# Fitting a minibinder to anthranilate synthase component II

The target is bacterial aminodeoxychorismate/anthranilate synthase component II, and the binder is a helical protein of 66 residues. Every structure and outcome here is computed rather than measured.

Target sequence: MNAPSRVLIIDNYDSFTHNLYQQVAVHPVEVEVVRNDVISLDEIKRWRPSHVILSPGPGHPAIAKDFGVCGAVIEQLGPQRMPILGVCLGYQGIIERLGGQVVRAPQVVHGKTAQVDHDGKGLFADLPNPMTAMRYHSLIACMESLPECLDITATMACADGSSLLMAVQHKKWPLFGVQFHPESVGTPAGDQLINNFLAIEAYRVDEASS

Starting design: MTAKEQVKEIARKASEETDEELHEKAFAEIERLYPYLSESDKKLLLEQIQKADNLEEFLKDLYKII

Here is the predicted structure of the unmutated complex.
Amino acid sequence: MNAPSRVLIIDNYDSFTHNLYQQVAVHPVEVEVVRNDVISLDEIKRWRPSHVILSPGPGHPAIAKDFGVCGAVIEQLGPQRMPILGVCLGYQGIIERLGGQVVRAPQVVHGKTAQVDHDGKGLFADLPNPMTAMRYHSLIACMESLPECLDITATMACADGSSLLMAVQHKKWPLFGVQFHPESVGTPAGDQLINNFLAIEAYRVDEASS
Amino acid sequence: MTAKEQVKEIARKASEETDEELHEKAFAEIERLYPYLSESDKKLLLEQIQKADNLEEFLKDLYKII
Repeated sequence: MNAPSRVLIIDNYDSFTHNLYQQVAVHPVEVEVVRNDVISLDEIKRWRPSHVILSPGPGHPAIAKDFGVCGAVIEQLGPQRMPILGVCLGYQGIIERLGGQVVRAPQVVHGKTAQVDHDGKGLFADLPNPMTAMRYHSLIACMESLPECLDITATMACADGSSLLMAVQHKKWPLFGVQFHPESVGTPAGDQLINNFLAIEAYRVDEASS
Repeated sequence: MTAKEQVKEIARKASEETDEELHEKAFAEIERLYPYLSESDKKLLLEQIQKADNLEEFLKDLYKII
């Protein structure tokens, strides 16, 4: 017997949030979308989400106006083992809040696909490898300063021979981030990635207390 | 109006714009219509995404092809 999943999407004022909503809404879940600046952490807790998704968005995760309540979600619900998926800006916020560095990309990417190599586990279970993924970003995470608590789960090769970080997972918490856009039709395996995230067991308050 | 016709009209209107935010919004609308396209039109759209270097090029080329 499965408790119904309650998915909260925190919208960082992104052009693609409705597409992400639609992608989640095909599952038998309750799903709500709220802007990052109109809901408090206490209100989130009272809504009792089983999963939280932090949307893409413009701006920088270190700027409070740009990221709103998402920072508090990562910092306070992450350690309580709330399943959290950060997409693009949300991913950058996870890395930044856990001690990594988010920097301007050498070249802004505005609607281009890439081949992404991944670990075939967790979010990437049963996905093609490499997978094709759509990118929209002006910021990247610094791989060399990645916090010890995060594992690299996906990368891509750049034309200059360097590697770009494309996904992370917390070593102990169900906290995931992807630089690319699983909600895009340019990411054909994105539906399966979302399904893998939603298949993580629902958040339980008593298990998060320590 | 069919999903194909809606996609073509969205691409037409967006191809007249230079604002990147408007290109993103147009692309997001096209993506929401994707499930309602025929399999041949889905394949064409995915092929065009792979070919284009950016959203502006994608929208202009899609309007001409679809």

The binder's helix 2 lies across target F16 and N19, reaching H110 near one end and V185 near the other. Helix 3 also meets target V185, the following loop pairs with K112, and helix 4 touches G111 and Y136. Each variant is compared with its parent, the best design so far.

## Helix 2 and the neighbouring loop

What does E24M do in helix 2?

Prediction: It is expected to enhance affinity greatly. Binder E24 lies against target F16 and H110, with a hydrogen bond to the histidine. Methionine keeps only the F16 contact, so a greasy side chain probably suits that aromatic ring better than a carboxylate does. This variant becomes the parent.

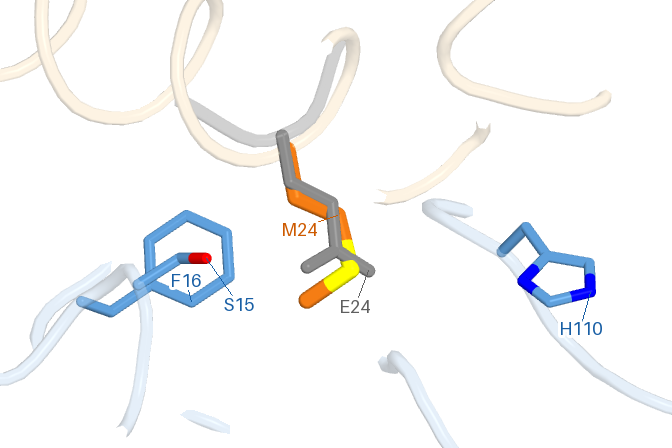
E24M near target S15, F16 and H110, with the old side chain gray, the new one orange and target residues blue. Dashes in these pictures mark polar contacts in a single prediction; the text goes by what most predictions agree on, which may be fewer bonds.

How does K25Y/F27M fare in the same helix?

Prediction: The pair is predicted to weaken binding, and is dropped. Tyrosine rests on target S15, which lysine only grazes. Methionine keeps the contacts of binder F27 with target F16 and Y136 but loses M134, while binder E31 trades its hydrogen bond to target N19 for one to Y136. A flat ring may fill this hydrophobic patch better, though neither edit is tested alone.

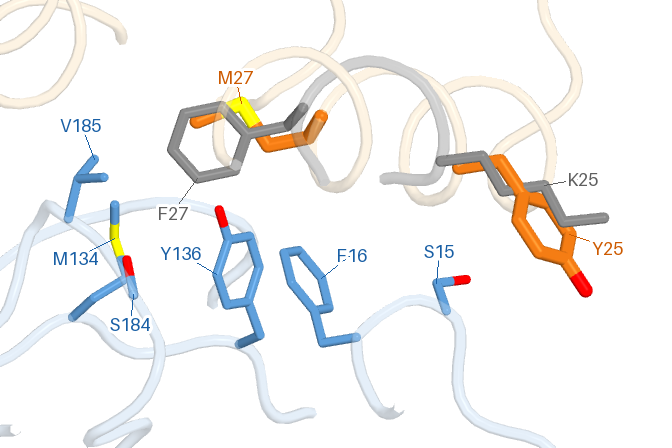
K25Y/F27M with target S15, F16, M134 and Y136.

What about K25S/N54L, in helix 2 and the loop before helix 4?

Prediction: This variant is expected to hurt badly. Serine skims target S15 much as lysine does, and leucine loses the asparagine's faint touch on target H110 and G111. Elsewhere, binder E31 loses its bond to target N19, and binder I49 and L55 leave target G186 and G111. The binder may sit differently, but the cause is unresolved.

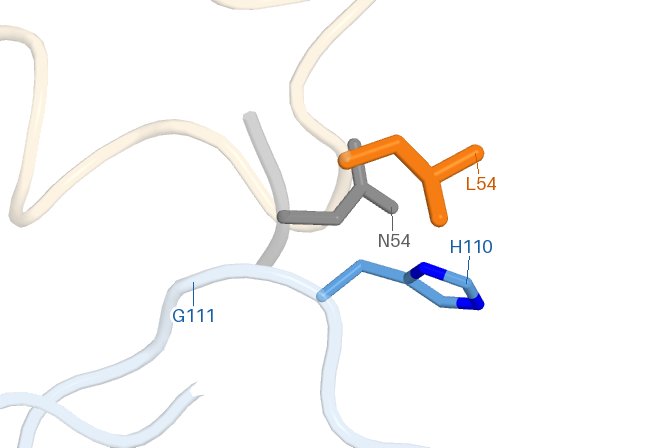
N54L beside target H110 and G111.

What happens with E31Y/R32S, toward the end of helix 2?

Prediction: It is predicted to be severely damaging. In the parent, binder E31 hydrogen-bonds to target N19, S184 and the backbone of V185, while binder R32 bonds to N19 and lies along H18 and Q22. The variant has no reliable bound arrangement, plausibly because this polar network is disrupted.

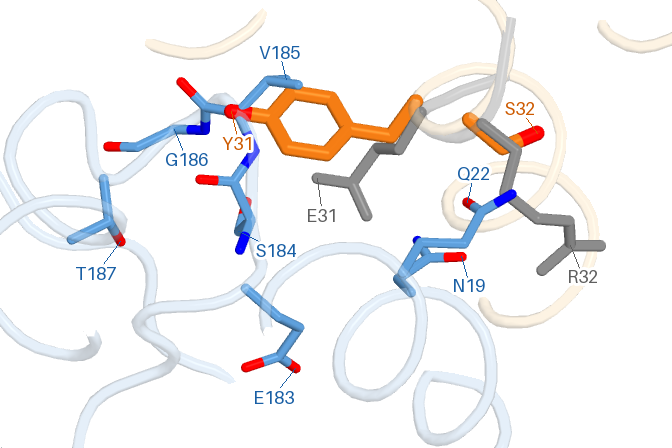
E31Y/R32S laid onto the parent's pose, near target N19, Q22, S184 and V185.

How does M24Q compare?

Prediction: Glutamine is expected to reduce affinity. It still meets target F16, and binder Q50 even gains a hydrogen bond to target T113. Because glutamine is close to methionine in size, its polar tip is the likely drawback beside the ring. M24 stays.

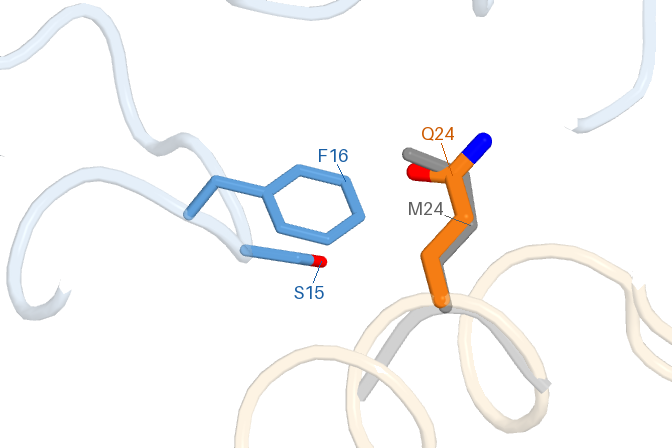
M24Q beside target S15 and F16.

What follows from R32N/D53Q?

Prediction: Binding is predicted to weaken sharply, and no dependable pose emerges. Asparagine is shorter than the arginine that spans target H18, N19 and Q22. Neutral glutamine cannot reproduce the salt bridge from binder D53 to target K112. Either change could contribute.

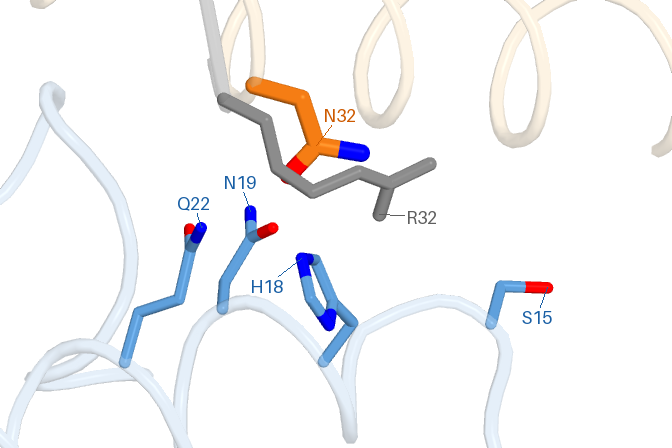
R32N with target H18, N19 and Q22.

## The H110 edge and helix 1

What does E20N do early in helix 2?

Prediction: It is predicted to strengthen binding. Glutamate touches target H110 and hydrogen-bonds to it, whereas asparagine keeps the touch without the bond. The contacts don't explain the gain, although a shorter, neutral side chain may sit more comfortably here. N20 joins M24 in the parent.

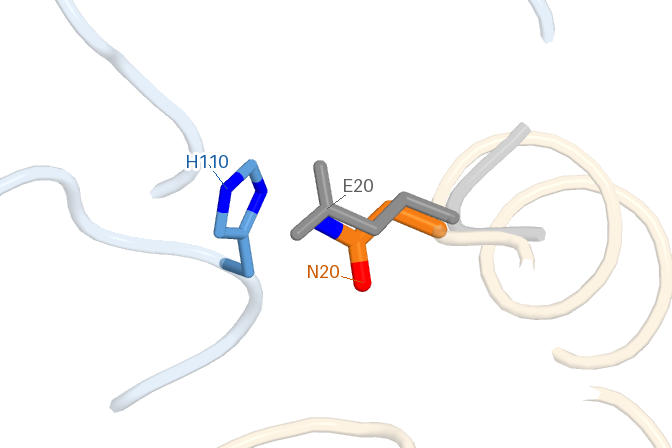
E20N next to target H110.

Does S15E, in the binder's helix 1, matter?

Prediction: It is expected to hurt, so the serine stays. Neither side chain makes lasting contact with the target. Binder I49 slips off target G186, but any link to the edit would be indirect.

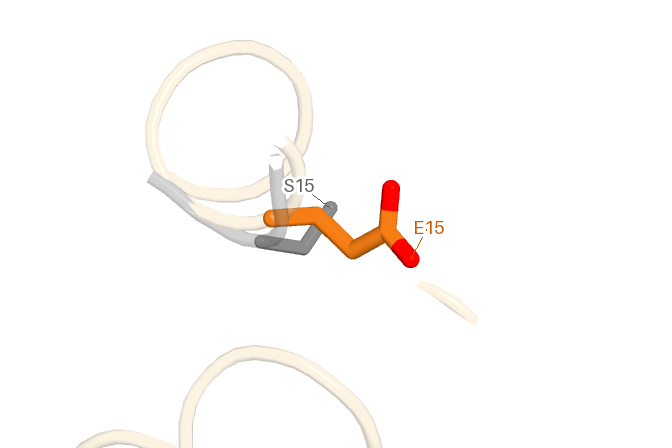
Binder S15E, with no target residue close enough to draw.

## Around V185, K112 and N19

How does L45E/D53Q fare in helix 3 and the following loop?

Prediction: This pair is predicted to diminish binding greatly. Position 45 only brushes target V185, before and after. Glutamine reduces the salt bridge with target K112 to a hydrogen bond, and binder E31 loses its bond to target N19. Both variants carrying D53Q do poorly, which suggests the charge matters, but each includes a second edit.

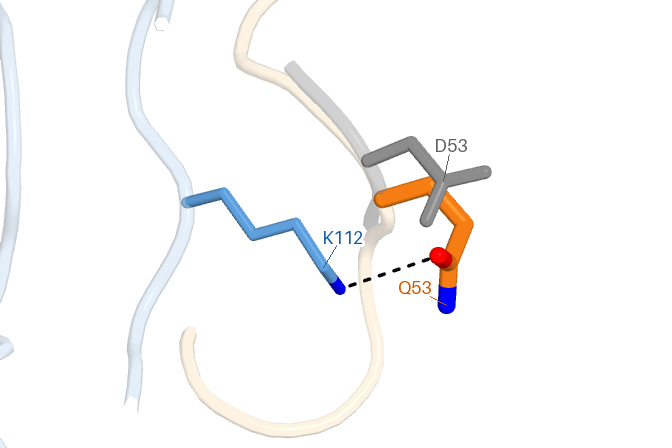
D53Q beside target K112.

What does E31M do alone?

Prediction: It is expected to reduce affinity drastically, leaving no trustworthy pose. Methionine has similar reach to glutamate but cannot replace its hydrogen bonds to target N19, S184 and V185. It probably crowds those polar groups without satisfying them.

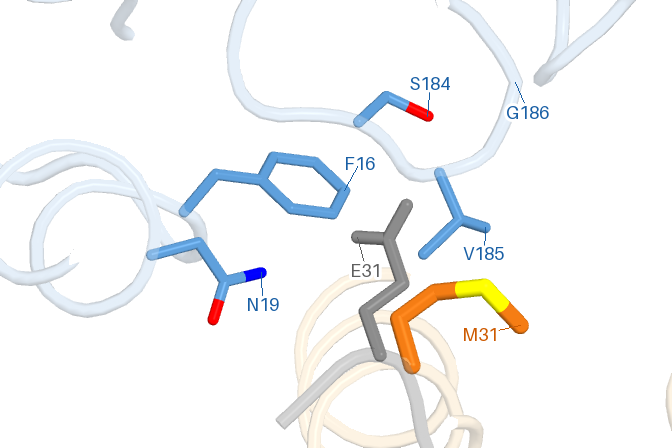
E31M among target N19, S184 and V185.

And R32I, one position along?

Prediction: Isoleucine is predicted to weaken binding. It still touches target H18 and N19, but gives up Q22 and the hydrogen bond to N19. Arginine's length and polar tip both seem useful on this target helix, and R32 is kept.

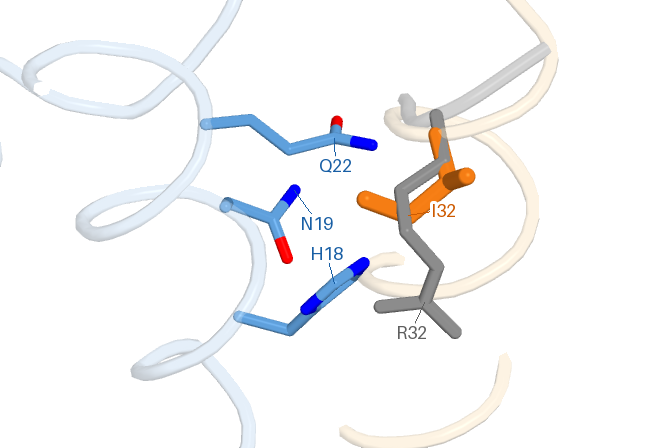
R32I facing target H18, N19 and Q22.

What if E31G removes the side chain?

Prediction: It is expected to hurt, though less than methionine. Glycine scarcely reaches target N19 and V185, and the hydrogen bonds vanish. Binder F27 and I49 pick up contact with target V185 as binder L46 loses it. An empty space may cost less here than a bulky group that cannot make the bonds.

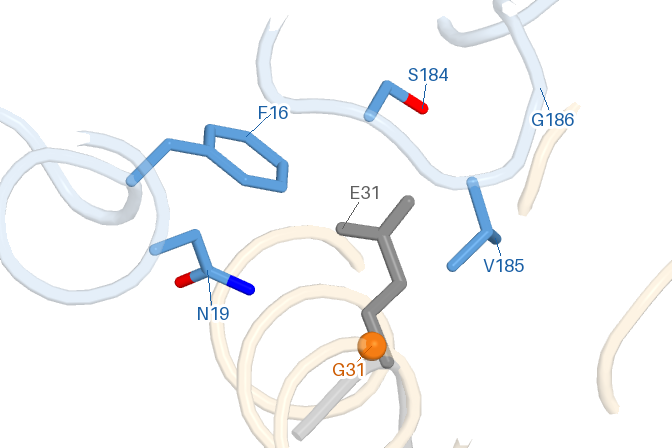
E31G near target N19, S184 and V185.

How does the combination A28E/E31M fare?

Prediction: It is predicted to be highly damaging, with no credible placement on the target. Binder A28 normally sits against target F16, its backbone bonded to N19, so glutamate might crowd that spot. Since E31M alone already loses the pose, the effect of A28E remains unknown.

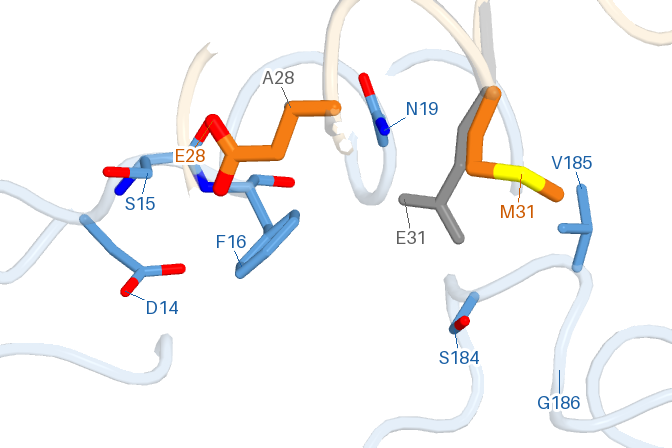
A28E/E31M laid onto the parent's pose, near target F16, N19, S184 and V185.

## The F16 patch and helices 1 and 4

What does M24Y bring?

Prediction: Tyrosine is predicted to be tolerated, with little change either way. In this parent, methionine touches target S15 and F16. Tyrosine keeps F16, drops S15, and adds Y136 and H110, hydrogen-bonding to the latter. Both side chains offer ample nonpolar surface, which may count for more than the extra bond. The parent keeps M24.

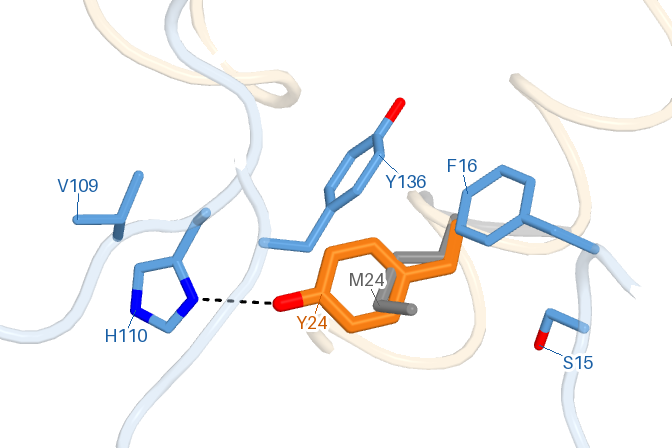
M24Y among target S15, F16, H110 and Y136.

What about A11V/L62Y, in helices 1 and 4?

Prediction: The pair is expected to help, and both edits are kept. Neither position holds a steady contact with the target, before or after, while binder F27 leaves target F16 and binder I49 leaves target G186. The contacts don't account for the gain. Larger side chains might adjust the binder's own packing, but neither edit can be credited separately.

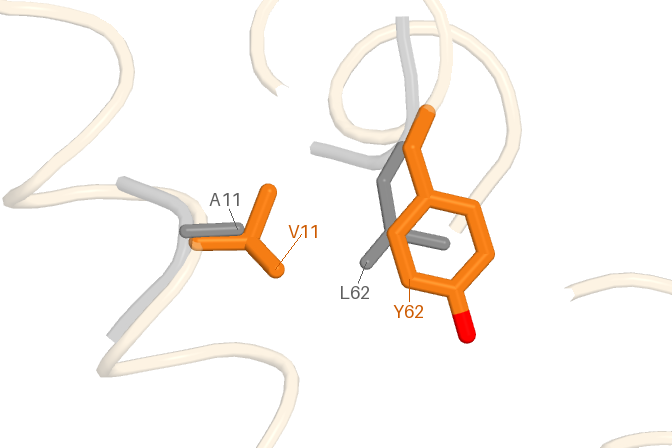
A11V/L62Y, with no target residue close enough to draw.

## What this target wants

The best design carries A11V/E20N/E24M/L62Y and is predicted to bind far more strongly than the start, with a confidently modelled interface.

Final design: MTAKEQVKEIVRKASEETDNELHMKAFAEIERLYPYLSESDKKLLLEQIQKADNLEEFLKDYYKII

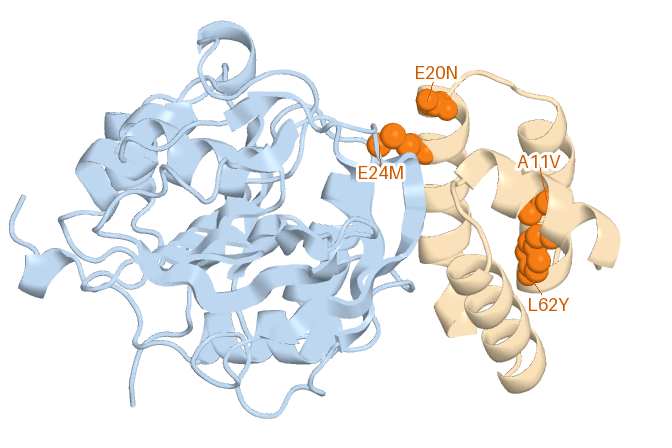
The final complex, with the target pale blue, the binder pale orange and the changed side chains as orange spheres.

The predictions favor a largely nonpolar side chain at binder position 24, methionine or tyrosine, against target F16 and Y136. Beside it, they favor asparagine over glutamate at binder position 20, which in the final model hydrogen-bonds to target H110. The polar centre calls for binder E31, bonding to target N19, S184 and the V185 backbone, and binder R32, reaching across target H18, N19 and Q22.

With less certainty, since they change only in pairs, the predictions support keeping binder F27 on target M134 and Y136, binder D53 opposite target K112, and binder V11 with Y62 away from the interface.

They argue against glutamate or glutamine at binder position 24, glutamate at binder position 15, shortening R32, and replacing E31, especially with a bulky hydrophobic residue.